Side-chain recognition of PHIKZ250 by a 65-residue minibinder

Target, PHIKZ250: MKRNFEDDHVVMAVEVYEKLKEAAAYSLHSSEISKIERHMRKFNRVQRDKHIENMHMEMLEKREAIRKAKSFFSQNAGKIGCVVDRLVKVCEVYKMDKSMVVVEFLQHKSKIKVPVNPEKITILTIK

Starting binder: PSFRDLKRMLDEVQELRMQGKESAEQIISNLEVIRGLGEEAGLSRENYDEVMDAVRILIDVARIN

The predicted pose of the binder on its target:
Amino acid sequence: MKRNFEDDHVVMAVEVYEKLKEAAAYSLHSSEISKIERHMRKFNRVQRDKHIENMHMEMLEKREAIRKAKSFFSQNAGKIGCVVDRLVKVCEVYKMDKSMVVVEFLQHKSKIKVPVNPEKITILTIK
Amino acid sequence: PSFRDLKRMLDEVQELRMQGKESAEQIISNLEVIRGLGEEAGLSRENYDEVMDAVRILIDVARIN
């Protein structure tokens, strides 16, 4: 059986929420329902457009980060640097995220190799 | 857990990180569990320091990425 908003009127503890929904459904006229639906469609379109724009900006930022990581690795492969105040060696571009560079921590008994944003690596220069 | 068990757990977290399938917060949560286990494991000073240093390095890296 289907509800008819033309005759509307319109639902406690968990059930207070349902009572409010029911009351709203009974009170809405069909032309007002149409207005609400149009506003919801417009709102959803605006949110979608914001999401698409954000995805485009993220794509551009990711492309640039990948370019920077490849350039960083080309210049610094095998060099010694510093991450979180600890000595590392620059090993490779990270296969799973090419905007990152894998480093190996040198002052540790266990092998520790982790991907790091190249912006967080300080290359040590001997002067 | 033994020192060997803790080292295995650290290796597993490092593998998850290299796979890139877990968030930094998930990685840090796993590392904090390992830290707690290591604090209670009755390790020698040398083994304790090795585990805790590895945990700290991995947490610090997860936070800066």

The site comprised target strand residues V83, R86, V102, F105 and I112 to V116, surrounding loop residues including V84, Y94, M100, H108 to K111 and N117, and the helical K120. Helix 1 of the binder lay against target Y94 and K113 to P115, while helix 3 ran from target K109 past F105 to K120. All structures and changes in binding described here were computed, not measured. Each variant was built on the best design so far, called the reference, which at first was the starting binder.

Variant 1. D53E and D60L altered two binder aspartates: D53 formed a salt bridge with target R86 and packed against H108, and D60 rested on target V84. Predicted affinity was compromised. No reliable binding pose emerged. A longer side chain at 53 may have misplaced the carboxylate, while leucine removed a second negative charge near R86.

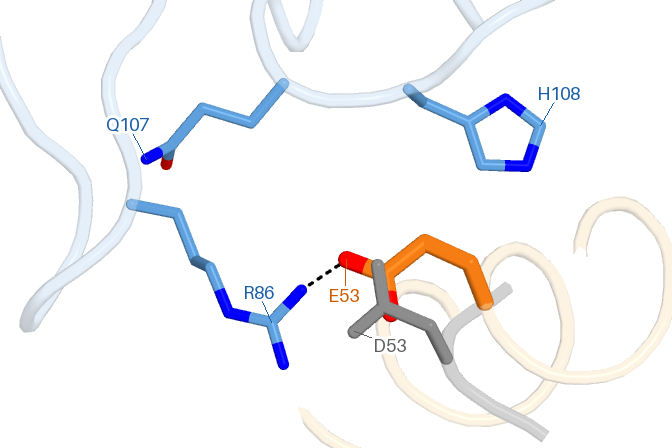
D53E with target R86, Q107 and H108; in close-ups, old side chains are gray, new ones orange and target residues blue. Each close-up shows one of several predicted models, with close polar atoms joined by dashes; the text follows the consensus of the predictions, so the two can differ.

Variant 2. R17S replaced an arginine that lay on target V114 and P115 and hydrogen-bonded through its backbone to Y94. N65Q lengthened the terminal residue, which touched target M100 and bonded to the backbone of P115 and N117. The reference was about matched in predicted binding, and was retained. S17 made no steady contact and Q65 kept only the P115 bond. Binder Q14, however, now reached V114 and binder D60 paired with R86, perhaps offsetting the losses.

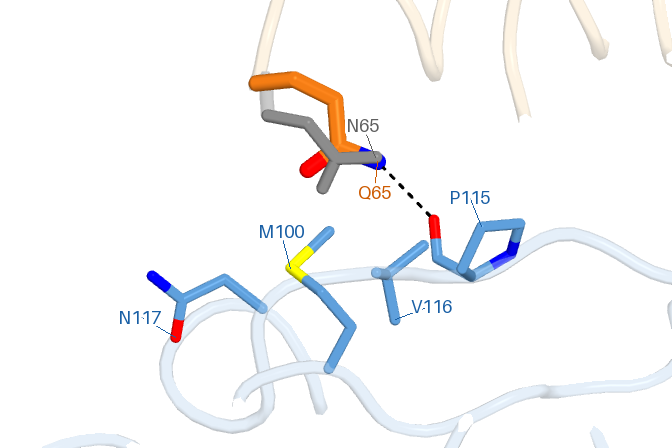
N65Q with target M100, P115, V116 and N117.

Variant 3. M18L changed a methionine that packed on target Y94 and V102, its backbone bonded to Y94, and G20W changed a loop glycine that grazed Y94. In predicted binding, the variant was far inferior to the reference. It could not be placed with confidence. Tryptophan may have crowded Y94 or strained the loop, although the leucine could also have contributed.

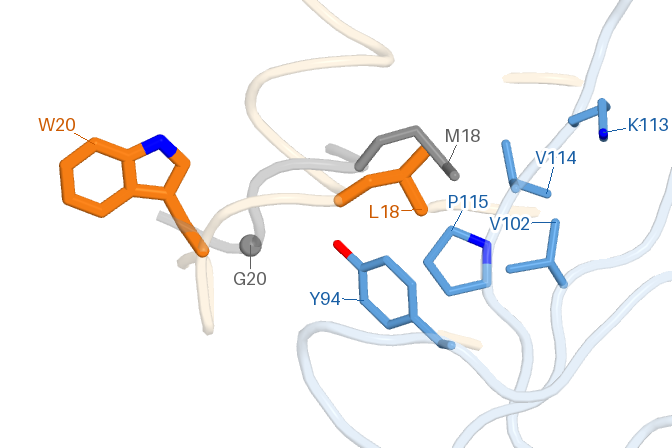
M18L and G20W overlaid on the earlier pose, with target Y94, V102 and K113 to P115.

Variant 4. M18E and D60F replaced the methionine on target Y94 and V102 and the aspartate on target V84. This binder was a weaker predicted hit than the reference. Its pose was uncertain. Burying a carboxylate among nonpolar groups is costly, and phenylalanine may have been too large beside V84.

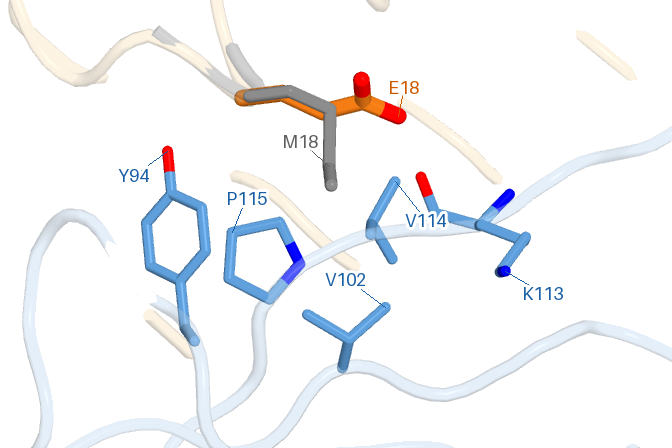
M18E overlaid on the earlier pose, with target Y94, V102 and K113 to P115.

Variant 5. Q14K and Q19R replaced two glutamines: Q14 bonded to the backbone of target K113, and Q19 bonded through its own backbone to Y94. Computed affinity fell, and no dependable pose was found. Two added positive charges plausibly suited this lysine-rich surface poorly.

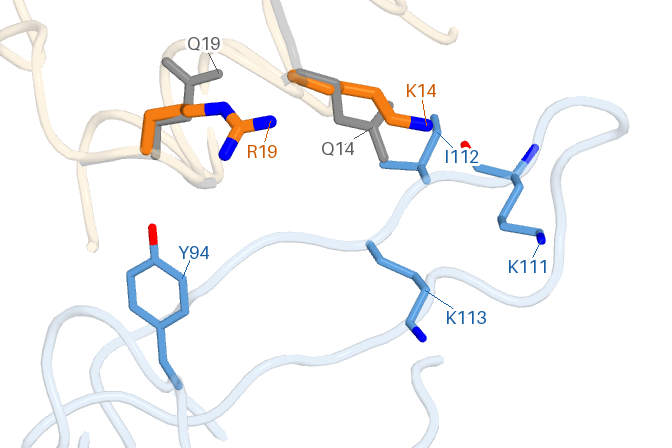
Q14K and Q19R overlaid on the earlier pose, with target Y94 and K111 to K113.

Variant 6. M18K and Q19F changed adjacent residues whose backbones bonded to target Y94, the methionine also packing on Y94 and V102. The reference remained by far the better predicted binder. The variant had no well-defined pose. Lysine, like glutamate before it, would have brought a charge into a largely nonpolar niche, though the phenylalanine's share was unknown.

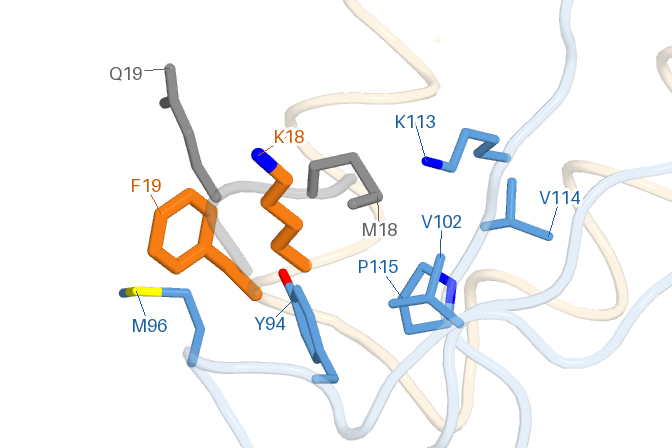
M18K and Q19F overlaid on the earlier pose, with target Y94, M96, V102 and K113 to P115.

Variant 7. L58I altered a leucine that only brushed target I112 and V114, and I64V shortened an isoleucine packed on target V84 and K120. As modelled, these substitutions made the binder inferior to the reference. No convincing pose resulted. Valine offered less packing surface, and β-branching at 58 may have disturbed helix 3.

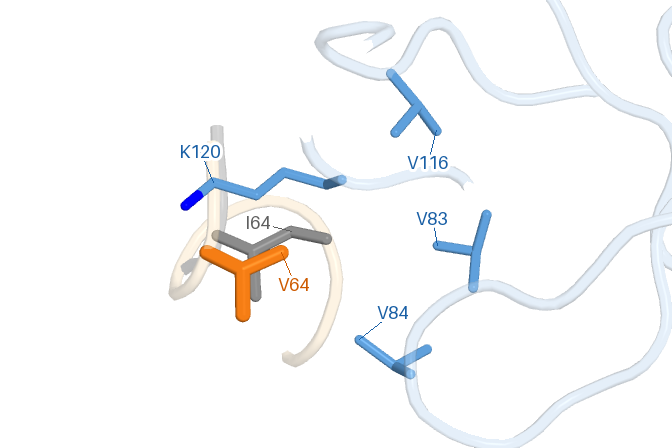
I64V with target V83, V84, V116 and K120.

Variant 8. D53N neutralized the partner of target R86, and I64A truncated the side chain on target V84 and K120. The binder was a much weaker predicted hit than the reference, without a reliable pose. It had presumably given up an ion pair and a hydrophobic contact at once.

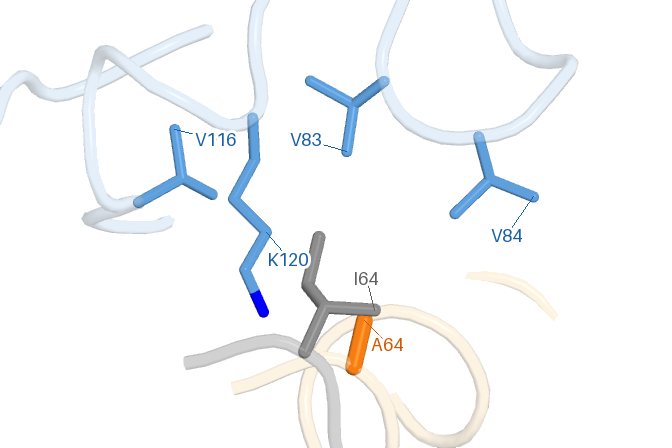
I64A with target V83, V84, V116 and K120.

Variant 9. E46Q and E50L replaced two glutamates: E46 formed a salt bridge with target K109, and E50 lay along K109 and hydrogen-bonded to S110. Predicted affinity was severely compromised, and the pose was unresolved. The basic target loop probably needed these acids, since glutamine carries no charge and a leucine side chain cannot hydrogen-bond.

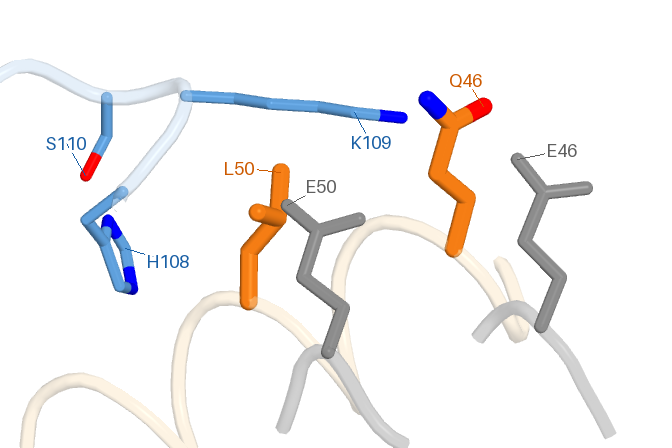
E50L and E46Q with target H108, K109 and S110.

Variant 10. E50D shortened the glutamate on target K109 and S110, and L58I again changed the leucine near target I112 and V114. The reference was expected to be much the better binder. The variant found no secure placement. Charge was conserved, so reach at 50 may have mattered, but L58I confounded that reading.

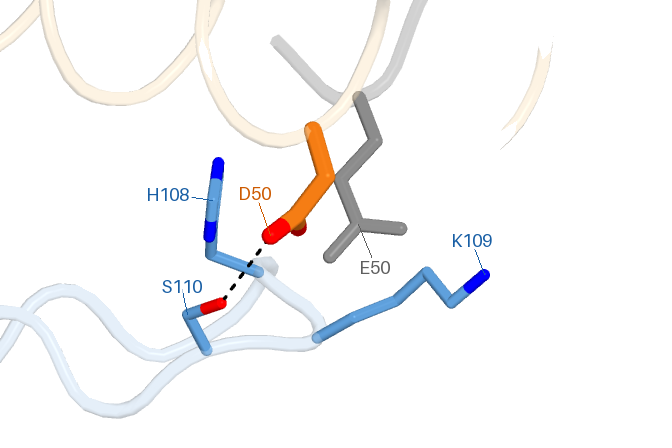
E50D with target H108, K109 and S110.

Variant 11. R17M replaced the arginine on target V114 and P115, and M18H the methionine on target Y94 and V102; both old residues made backbone bonds to Y94. In predicted binding, the variant was far superior, and it became the reference. M17 kept only the V114 contact, which binder Q14 now shared. H18 preserved the methionine's contacts, added packing on P115 and hydrogen-bonded to the backbone of K113. An imidazole can both pack and bond, which probably suited this strand edge, though removing the arginine's charge may also have helped.

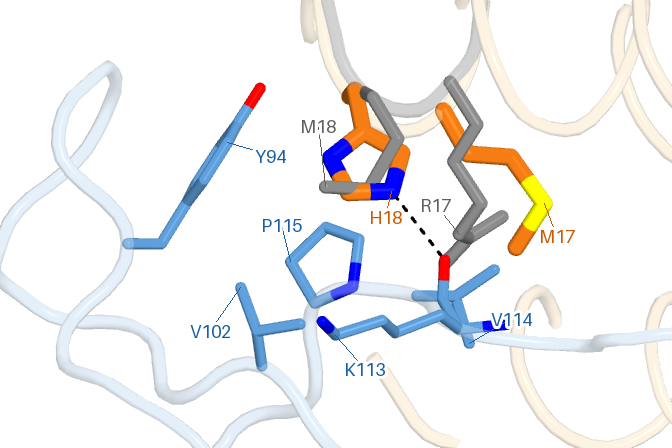
M18H and R17M with target Y94, V102 and K113 to P115.

Variant 12. D60P replaced the aspartate on target V84, and V61Y the valine on target F105 and V114. This binder was a far weaker predicted hit than the reference. No trustworthy pose was obtained. Proline likely disrupted helix 3, and tyrosine may not have fitted the valine's space.

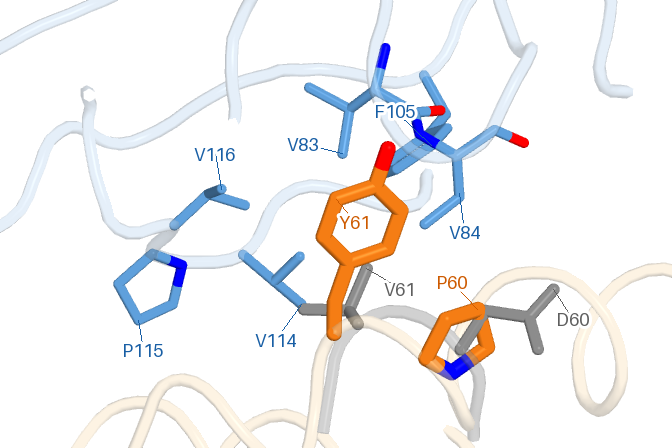
V61Y and D60P overlaid on the earlier pose, with target V83, V84, F105 and V114 to V116.

Variant 13. H18L replaced the histidine that packed on target Y94, V102 and P115 and bonded to K113, while V61I enlarged the valine on target F105 and V114. Modelled affinity declined. L18 kept its backbone bond to Y94 and packed on Y94, V114 and P115, and I61 additionally reached V116. The K113 hydrogen bond was gone, however, suggesting that extra nonpolar contact could not replace it.

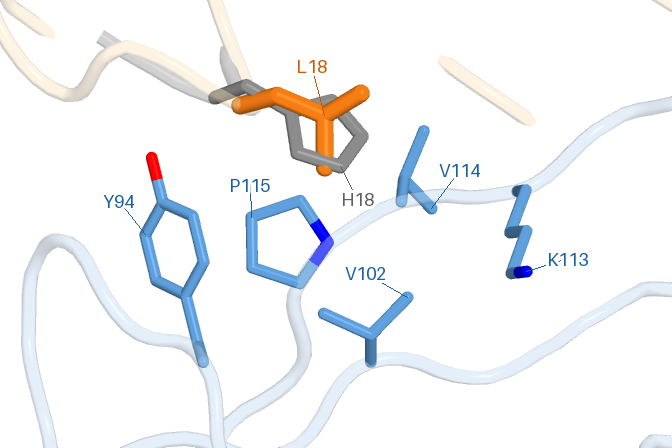
H18L with target Y94, V102 and K113 to P115.

Variant 14. I57V trimmed an isoleucine packed on target R86, F105, H108 and I112, and N65Q lengthened the asparagine that touched target M100 and bonded to P115 and N117. The reference was outperformed in predicted binding, and this variant took its place. V57 released H108, and Q65 left M100 but kept both backbone bonds. Target R86 exchanged binder D53 for D60 as its salt-bridge partner, and binder Q14 gained a bond to the K111 backbone. Binder Q19 lost its bond to Y94, and V61 its contact with V114. The binder seemed to have settled slightly differently, with neither substitution separately creditable.

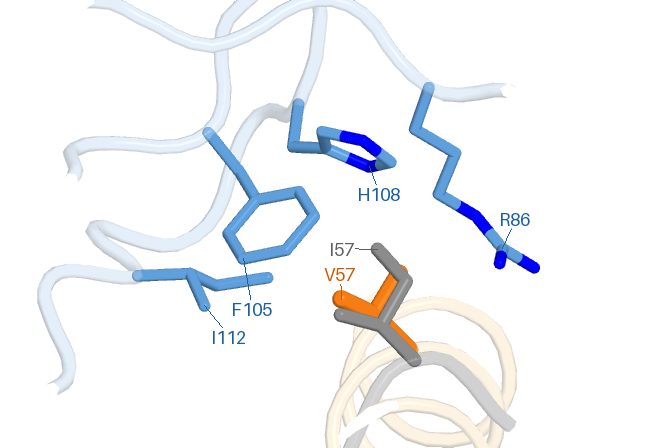
I57V with target R86, F105, H108 and I112.

Variant 15. R56L replaced an arginine at the fringe of target R86, and Q65E charged the glutamine bonded to the backbone of target P115 and N117. In computed binding, the variant was far inferior to the reference. L56 remained marginal, and E65 merely skimmed M100, P115 and V116, although binder V61 regained V114. Unlike an amide, a carboxylate cannot donate hydrogen bonds to backbone carbonyls, a likely reason for the loss.

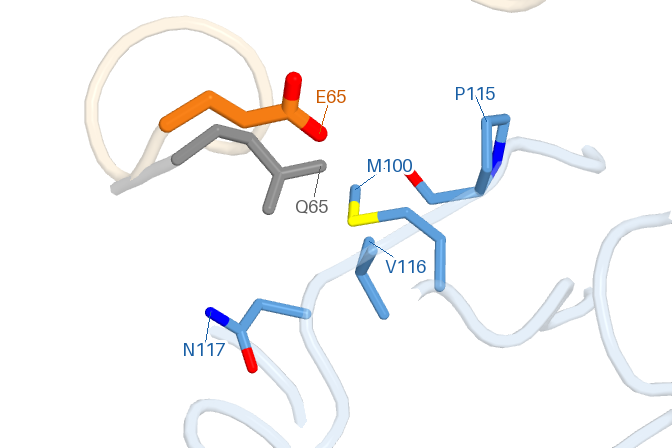
Q65E with target M100, P115, V116 and N117.

Variant 16. E46Q neutralized the partner of target K109, and I64V shortened the residue on target V84 and K120. The binder was a much weaker predicted hit than the reference. Q46 scarcely met K109, V64 held V84 alone, and binder M17 lost V114. Both ends of helix 3 had apparently loosened.

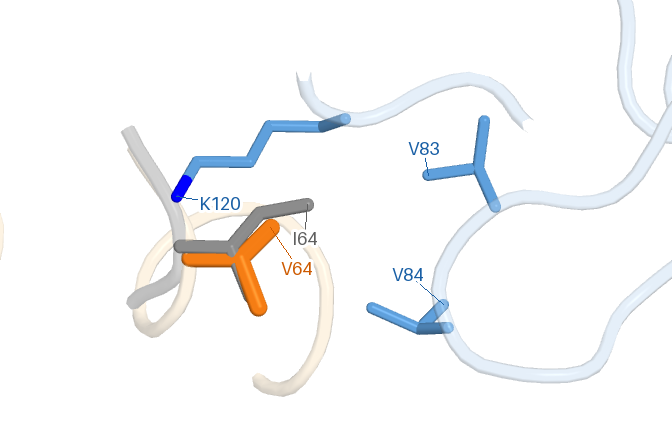
I64V with target V83, V84 and K120.

Variant 17. A54L enlarged an alanine in faint contact with target S110 and I112, and R56M replaced the arginine bordering target R86. Predicted affinity dropped sharply. L54 packed on I112, M56 stayed peripheral, and target V114 gained binder V61 but lost a contact with H18. These modest shifts did not explain so large a fall.

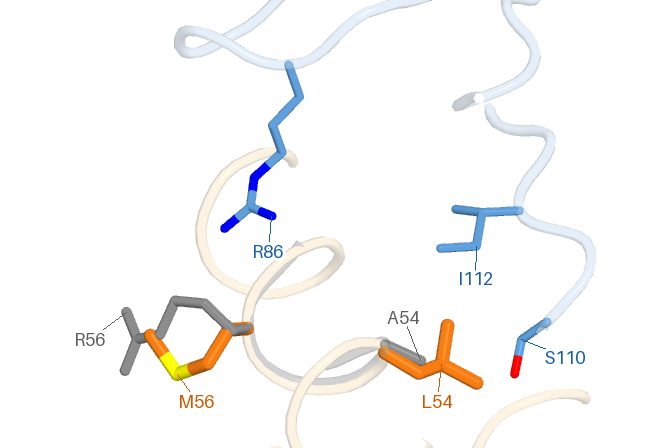
A54L and R56M with target R86, S110 and I112.

Variant 18. M17Y replaced the methionine on target V114, and L58A truncated the leucine near target I112 and V114. The reference stayed far ahead in predicted binding. The variant lacked a credible pose. A rigid ring may have fitted poorly at 17, or alanine may have weakened the binder's own core.

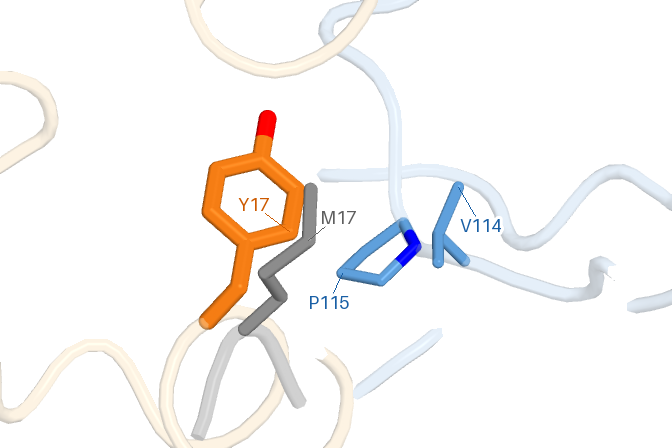
M17Y overlaid on the earlier pose, with target V114 and P115.

Variant 19. E50L replaced the glutamate that packed on target K109 and S110 and bonded to S110, and R56K changed the arginine at the edge of target R86. In predicted binding, the variant was far inferior to the reference. Its placement was indeterminate. Since lysine preserved the charge at 56, loss of the glutamate was the likelier cause.

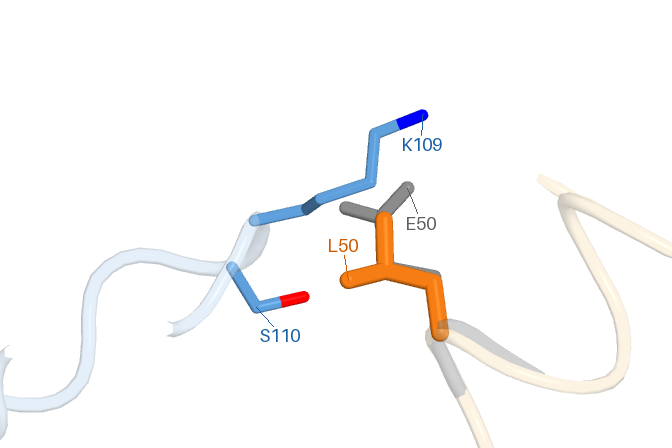
E50L overlaid on the earlier pose, with target K109 and S110.

The best design was variant 14, carrying R17M, M18H, I57V and N65Q. It was predicted to bind far better than the starting binder, with a confidently modelled interface.

Final binder: PSFRDLKRMLDEVQELMHQGKESAEQIISNLEVIRGLGEEAGLSRENYDEVMDAVRVLIDVARIQ

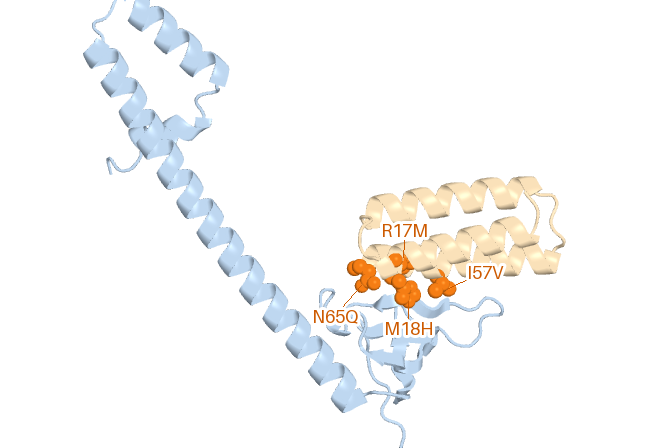
The final complex, with the target pale blue, the binder pale orange and side chains that differ from the start as orange spheres.

The predictions favored a nonpolar center bordered by well-placed polar groups, though paired substitutions left every single-position preference an inference. On helix 1, they favored histidine at 18, packing on target Y94, V114 and P115 and bonding to the K113 backbone, with methionine at 17 on V114 and glutamine at 14 bonding to the K111 and K113 backbone. On helix 3, they favored compact valines at 57 and 61 against target F105 and the full reach of isoleucine at 64 across V84 and K120. Acids suited the basic and polar rim: binder E46 for target K109, E50 for S110, D53 for H108 and D60 for R86. An amide at 65 served the P115 and N117 backbone.

The predictions disfavored variants with added charge at 14, 18, 19 or 65, altered acids on helix 3, a shorter residue at 64, proline within the helix, or bulky residues at 20, 54 or 61. Every variant that changed R56 or L58 also ranked lower, so even residues that hardly touched the target could not be assumed free to vary.